# Tuning a nanobody against the Smg homolog of Aliivibrio fischeri

A single arginine stands out among the glutamates and aspartates of this site, a patch of helices and loops on the Protein Smg homolog of Aliivibrio fischeri.

Target sequence: MMDVLMYLFETYIHSDVELNVEQEKLEDELLKAGFHQEAVYKALDWLEDLARLQDTDEHARVATGTSTSMRIYTQQEIDGINTACRGFLLFLEQIKVLTSETREMVIEQVMALETDELSLDDLKWVVLMVLFNVPGQESAYTQMEELLYTSDVGLTH

Starting nanobody (VHH) sequence: QLQLVESGGGLVQAGGSMRLSCAASRNIRSYSVGWHRQAPGKQRELVAKIGIILLNYADSVKGRFTISRDNTKNTVYLQMNSLKVEDTAVYYCAADLGPGSPIYWGQGTQVTVSS

Predicted complex (target, then binder):
């Protein structure tokens, strides 16, 4: 699933891919590339949810407010997001790459993957995708990109 | 609350064309909007759906129907060409914000295709 998402993110974001692509054609291309059908369906649904983040007015989230305590995770979230990943989210919030609002968007998108084997690298990609899609997060996106690719990004132009 | 109002239905001869409109009471750029239809004695079925980046069509309408969106008018259209008698149904507009969100339905508009 994540390899499908990363393929589509690179293709969709760095190209003139026209909006409103017919899903059957895109599915056929991904199946020819060797991806599993179920993973393709889940990835496309996930990308539709991700794209909704571009309109923050329609996805108004209940403000969690500035809290003096750490974010409390539900049991479902703990099962899907391990201690290392939860620690990384806390770190990103401490260095202001994530706000409480964008943290909640990341957690929502992670839980929508419906996996209990989320790696730290997978989480880093989800954070990057979320920040790219949320208006006004260009500085946070750049900071996150530098965190992941500082030597490579600096060399690639 | 999102409100949806369908229009454009009516009587048309087989082989003809018709365009349905679904006007929304607010901005719908983040909604998935679909057209569903229900023929007498049948279950409601999805005809076409337009998401943010993806389009879907039922097999029975591929190549004949086109869904489109005009966000400046908060309106979604269904262009129906090469109409067949079996396309006769009440057509409903539906909108949602993804799995688990409420689905908002319009009142429906009758489409009748005569031979």
């Amino acid at each position: 699933m994540m390899d499908v998402l990363m393929y589509l993110f690179e293709t969709y974001i760095h190209s003139d891919v026209e909006l409103n692509v017919e899903q059957e054609k895109l599915e056929d291309e991904l199946l020819k590339a060797g991806f599993h059908q179920e993973a393709v369906y889940k990835a496309l649904d996930w990308l539709e949810d991700l794209a909704r983040l571009q309109d923050t007015d329609e996805h108004a989230r209940v403000a969690t407010g500035t809290s003096t305590s750490m974010r409390i995770y539900t049991q479902q979230e703990i099962d899907g997001i391990n201690t290392a990943c939860r620690g990384f989210l806390l770190f990103l919030e401490q260095i202001k790459v994530l706000t409480s609002e964008t943290r909640e968007m990341v957690i929502e998108q992670v839980m929508a993957l419906e996996t209990d084997e989320l790696s730290l690298d997978d989480l880093k990609w989800v954070v990057l995708m979320v920040l790219f899609n949320v208006p006004g997060q260009e500085s946070a996106y750049t900071q996150m990109e530098e965190l992941l690719y500082t030597s490579d990004v600096g060399l690639t132009h | 609350q999102l409100q949806l109002v369908e229009s454009g239905g009516g009587l048309v001869q087989a082989g003809g064309s018709m365009r349905l409109s679904c006007a929304a009471s607010r901005n719908i750029r983040s909604y998935s909007v679909g057209w569903h239809r229900q023929a007498p004695g049948k279950q409601r079925e999805l005809v076409a759906k337009i998401g943010i980046i993806l389009l879907n069509y039922a097999d029975s309408v591929k190549g004949r129907f086109t869904i489109s969106r005009d966000n400046t008018k908060n309106t979604v259209y269904l262009q129906m060409n090469s109409l067949k008698v079996e396309d006769t149904a009440v057509y409903y507009c539906a909108a949602d914000l993804g799995p688990g969100s409420p689905i908002y339905w319009g009142q429906g508009t009758q489409v009748t295709v005569s031979s």

Every structure and every verdict on binding here comes from computation, with nothing measured. Residues are numbered sequentially along each chain, not by an antibody scheme.

The arginine is target R52, which initially hydrogen-bonds to binder S30 and S32 in CDR1 and L97 in CDR3. In CDR2, binder residues 52 to 54 lie against the helix carrying target E48, while the backbone at 53 and 55 pairs with the target stretch from N20 to Q23. Each mutant changes the binder and is compared with the baseline, the best design so far.

Mutant 1. S32R, in CDR1, is predicted to be deleterious, though with some doubt. The serine's hydrogen bond to target R52 gives way to salt bridges with target D45 and D49, and binder S30 loses its backbone bond to R52. The new charge pairs may not repay the disturbance around R52, and S32 stays.

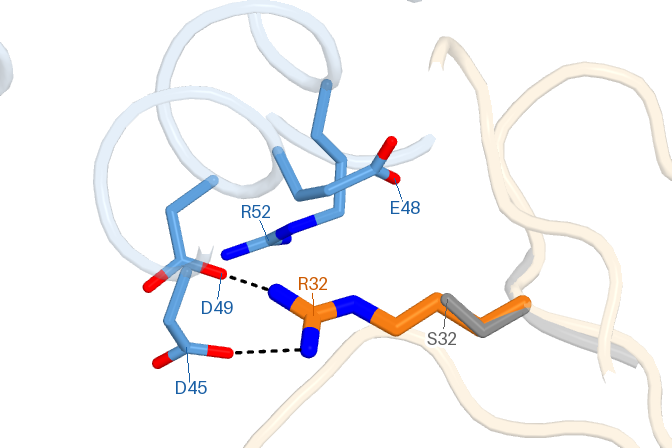
S32R is shown with the old side chain in gray, the new one in orange, and target D45, E48, D49 and R52 in blue. Here and below, any dashes link polar atoms that lie close in one sampled model; some don't hold up in repeat predictions, and the text doesn't count them.

Mutant 2. I53V, in CDR2, is predicted to be neutral. The shorter valine gives up packing against target L47 and E48 and a backbone bond to N20, but keeps its main-chain hydrogen bonds to V21 and E48. Binder I52 now leans on E48, perhaps compensating. A tie leaves the baseline unchanged.

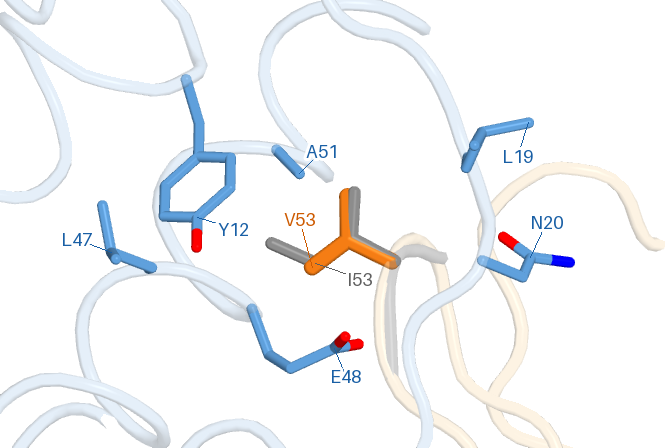
I53V is shown near target N20, L47, E48 and A51.

Mutant 3. I53N is predicted to be harmless, but brings no gain and is not kept. Asparagine rests against target L19 instead of L47 and E48, while its backbone still bonds to V21 and E48. Together with the valine, this suggests that the main chain matters more here than the side chain.

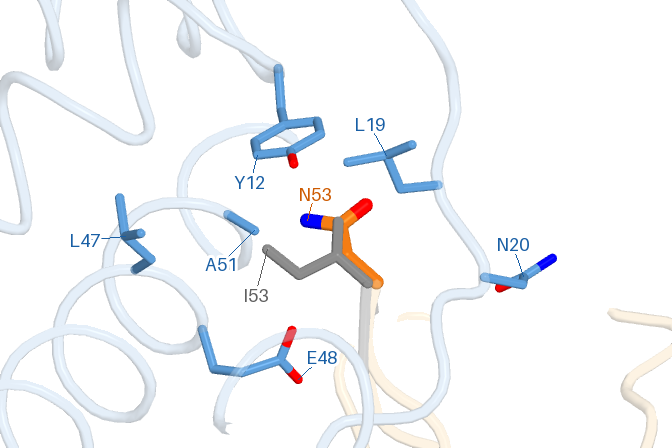
I53N appears with target L19, N20, L47 and E48.

Mutant 4. For I52S, in CDR2, the predicted effect is negative. Isoleucine lies against target A51 and R52 and bonds to E48 through its backbone. With serine, the complex cannot be modelled reliably, so there are no new contacts to read. Loss of nonpolar packing is a plausible cause, and I52 remains.

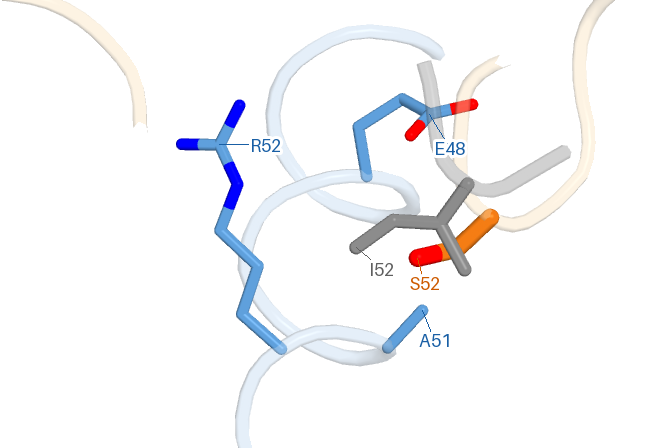
I52S is drawn beside target E48, A51 and R52.

Mutant 5. N56Y, in CDR2, makes no appreciable predicted difference. Asparagine touches and hydrogen-bonds to target Q23, whereas tyrosine finds no lasting partner. That side-chain bond therefore seems dispensable, although the baseline keeps N56.

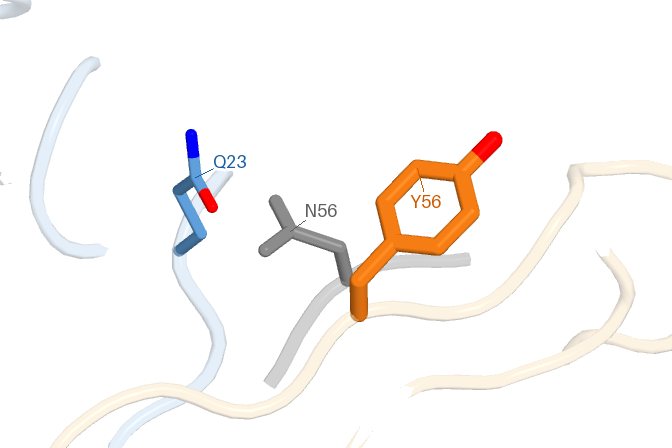
N56Y is shown with target Q23.

Mutant 6. The substitution I52V is predicted to be neutral and is not adopted. Valine keeps the backbone bond to target E48 and the contact with A51 but no longer reaches R52, and binder S30 loses its hydrogen bonds to target R52 and D55. Unlike serine, a branched nonpolar side chain apparently preserves enough of the fit.

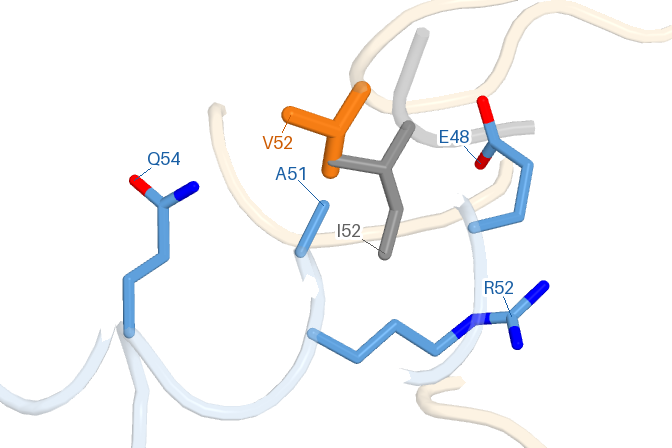
I52V appears beside target E48, A51, R52 and Q54.

Mutant 7. L97Y, in CDR3, is predicted to be slightly beneficial. Leucine offers only a backbone hydrogen bond to target R52, while tyrosine packs against both R52 and E58. Its broad ring probably adds useful contact along these long charged side chains. Y97 enters the baseline.

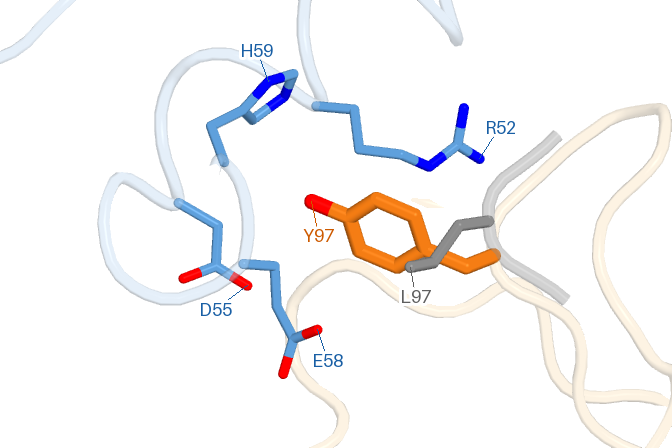
L97Y is shown with target R52, D55, E58 and H59.

Mutant 8. R29Y in CDR1, L55S in CDR2 and G98E in CDR3 are together predicted to be helpful. Where R29 only grazes target Q54 and D55, tyrosine lies against both and hydrogen-bonds to Q54 and the backbone of A51. Binder S55 keeps the backbone pairing with target V21 and Q23, and replaces leucine's packing against N20 and V21 with a hydrogen bond to N20. Binder G98 brushes target R52, and E98 makes no stable contact. All three substitutions go forward, though this mutant cannot apportion the credit.

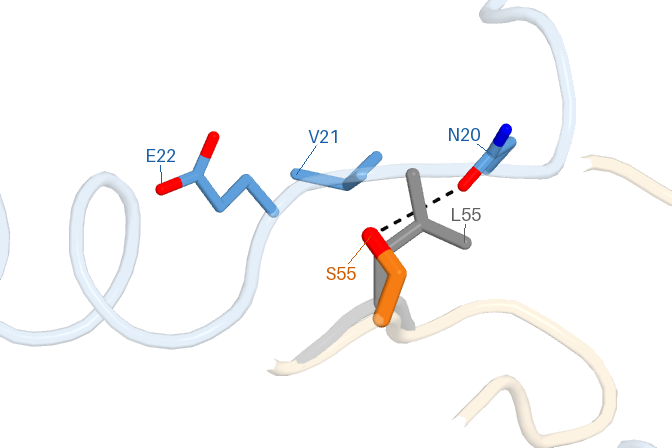
L55S is drawn with target N20, V21 and E22.

Mutant 9. S55L, which restores the original leucine, is predicted to be harmful. Leucine covers target N20, V21 and E22 but cannot make serine's hydrogen bond to N20, and binder Y29 loses its bond to target A51. This reversal isolates position 55 and suggests that a small polar group suits the target loop better than added packing. S55 stays.

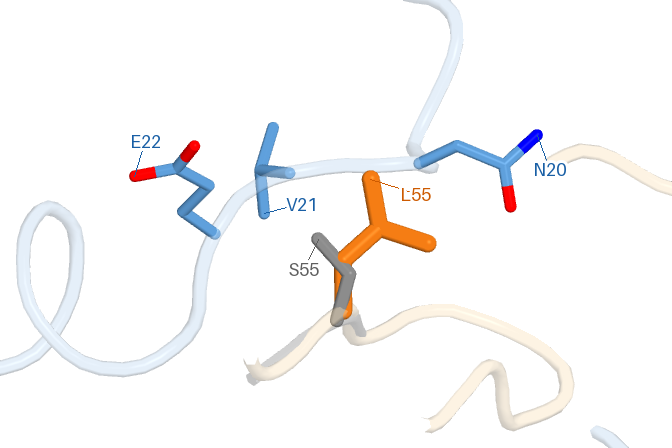
S55L is shown beside target N20, V21 and E22.

Mutant 10. The predicted effect of I50N, in CDR2, is negative, so I50 is retained. Isoleucine only skims target N20, and asparagine makes similarly faint contact with L19 and N20, which does little to explain the result. The cost may be indirect, since binder Y29 loses contacts with target A51 and D55.

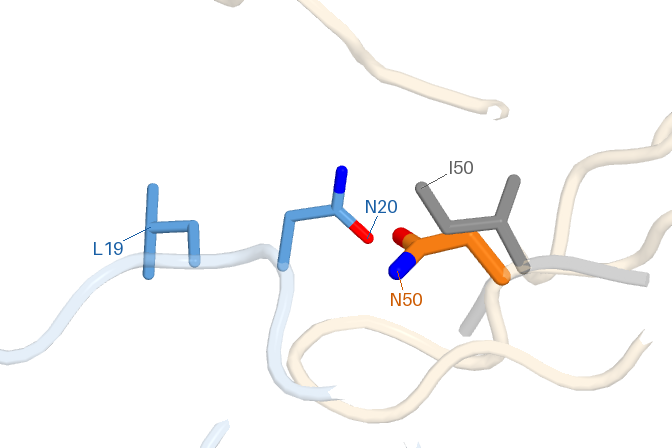
I50N appears with target L19 and N20.

Mutant 11. L54Y, in CDR2, is predicted to be beneficial. Tyrosine keeps leucine's packing against target Q23, L44 and E48 and extends to L26. A hydrogen bond to the backbone of L44 replaces the main-chain bond to E48. The longer ring seems to fill this partly nonpolar spot while finding a partner for its hydroxyl, and Y54 joins the baseline.

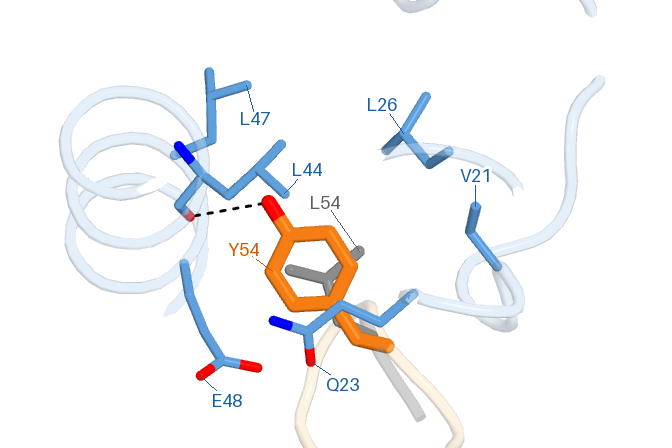
L54Y is shown among target Q23, L26, L44 and E48.

Mutant 12. Y97R is predicted to be neutral. Tyrosine, in the current baseline, touches and hydrogen-bonds to target E58. Arginine keeps that packing and forms salt bridges with D55 and E58, while binder I53 loses its backbone bond to target E48. Charged groups must shed water to pair, which may be why the bridges bring no net gain. Y97 remains.

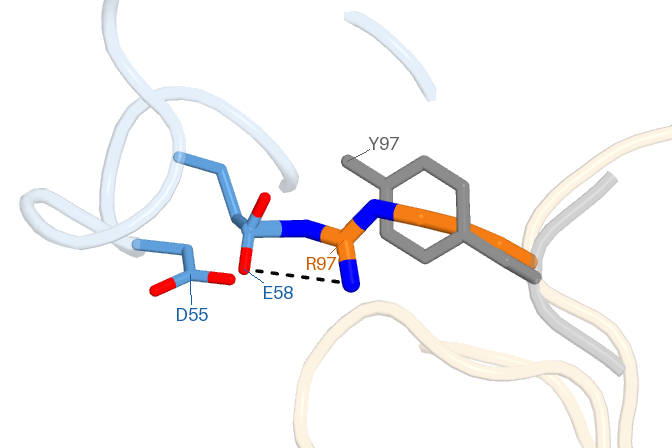
Y97R is drawn with target D55 and E58.

Mutant 13. Combining I52V, Y54L and S55L in CDR2 is predicted to be strongly deleterious. Valine gains a backbone bond to target N20 but stops packing against E48 and R52. Binder L54 loses target L26 and the hydrogen bond to L44, and binder L55 loses the bond to target N20. Earlier single substitutions point to the two leucines, although valine may add to the cost in this setting. The baseline stands.

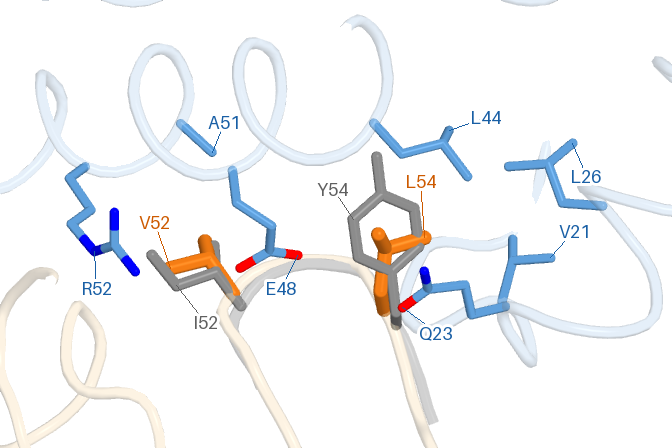
Y54L and I52V are shown with target Q23, L26, L44, E48, A51 and R52.

Mutant 14. With S55Y, the predicted effect is negative. Like leucine, tyrosine spreads over target N20, V21 and E22 and preserves the backbone pairing, but lacks the hydrogen bond to N20. Its hydroxyl presumably sits too far from the main chain to stand in for that of serine, which is kept.

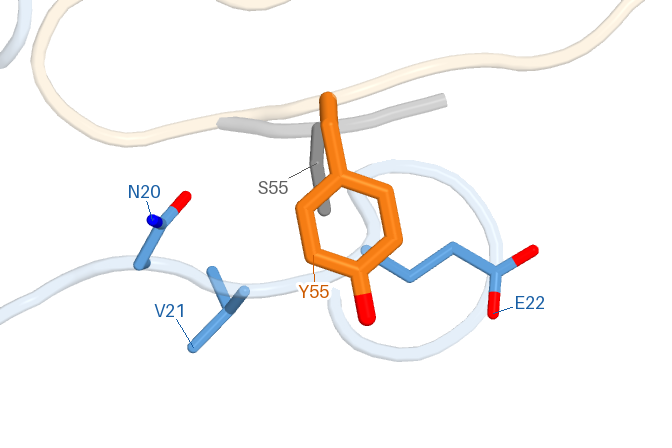
S55Y appears beside target N20, V21 and E22.

Mutant 15. I52F is predicted to be very harmful and is discarded. Isoleucine fits against target E48, A51 and R52, whereas phenylalanine yields no trustworthy model of the complex. The ring may be too bulky for a position so close to the helix, though there are no contacts to confirm this.

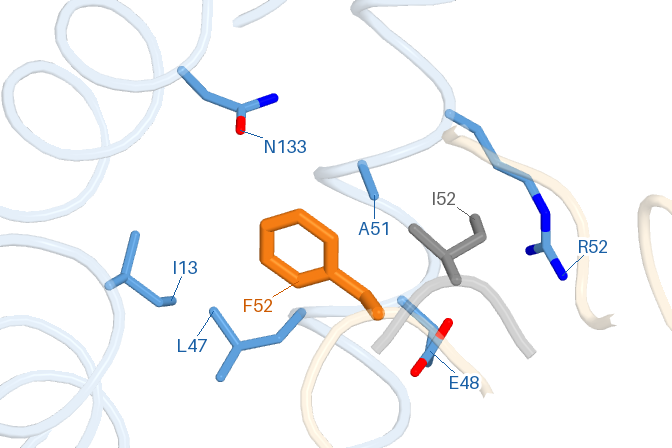
I52F is drawn near target L47, E48, A51 and R52.

Mutant 16. S55L, now on the baseline carrying Y54, is again predicted to be deleterious, and serine stays. Leucine trades the hydrogen bond to target N20 for packing against N20 and V21, and binder framework residue I67 also loses its backbone bond to N20. The knock-on changes differ from those of mutant 9, leaving the loss of the small, hydrogen-bonding side chain as the likeliest shared cause.

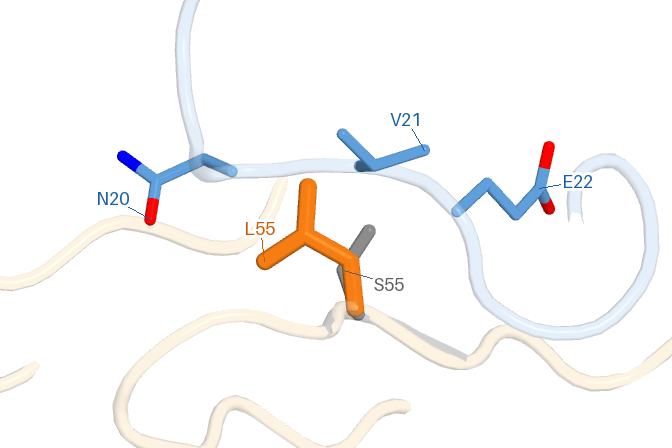
S55L is shown with target N20, V21 and E22.

The best design overall is mutant 11, which carries R29Y, L54Y, L55S, L97Y and G98E. It is predicted to bind far better than the starting nanobody, and its interface is modelled with moderate confidence.

Final sequence: QLQLVESGGGLVQAGGSMRLSCAASRNIYSYSVGWHRQAPGKQRELVAKIGIIYSNYADSVKGRFTISRDNTKNTVYLQMNSLKVEDTAVYYCAADYEPGSPIYWGQGTQVTVSS

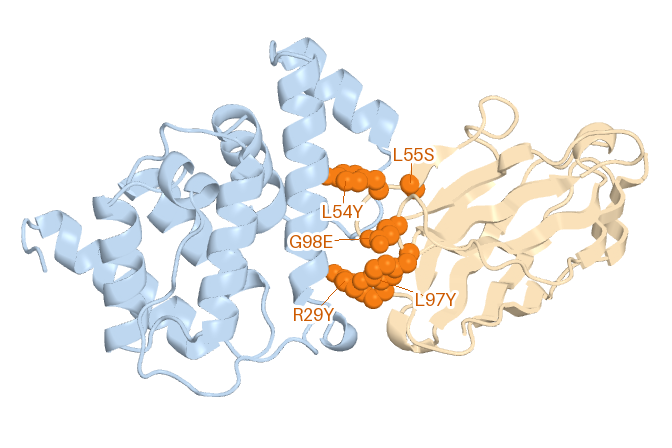
The whole final complex is shown with the target in pale blue, the binder in pale orange, and the side chains that differ from the start as orange spheres.

For this target, the predictions favor an interface carried by CDR2, with its backbone bonded to target V21, Q23 and E48. Binder position 52 suits a medium, branched nonpolar side chain against target A51. Position 54 favors tyrosine, which reaches target L26 and L44, and position 55 favors a small serine that bonds to target N20. On the flanks, tyrosine or arginine serves at binder position 97 near target E58. Binder Y29 fits against target A51, Q54 and D55, although its contribution, like that of E98, is never isolated. Binder positions 53 and 56 tolerate the substitutions tried.

The predictions disfavor serine or phenylalanine at binder position 52, bulky residues at 55, asparagine at 50 and probably arginine at 32. Although the site is acidic, neither added arginine improves predicted binding, and the models instead favor side chains sized to their space, with hydrogen bonds in easy reach.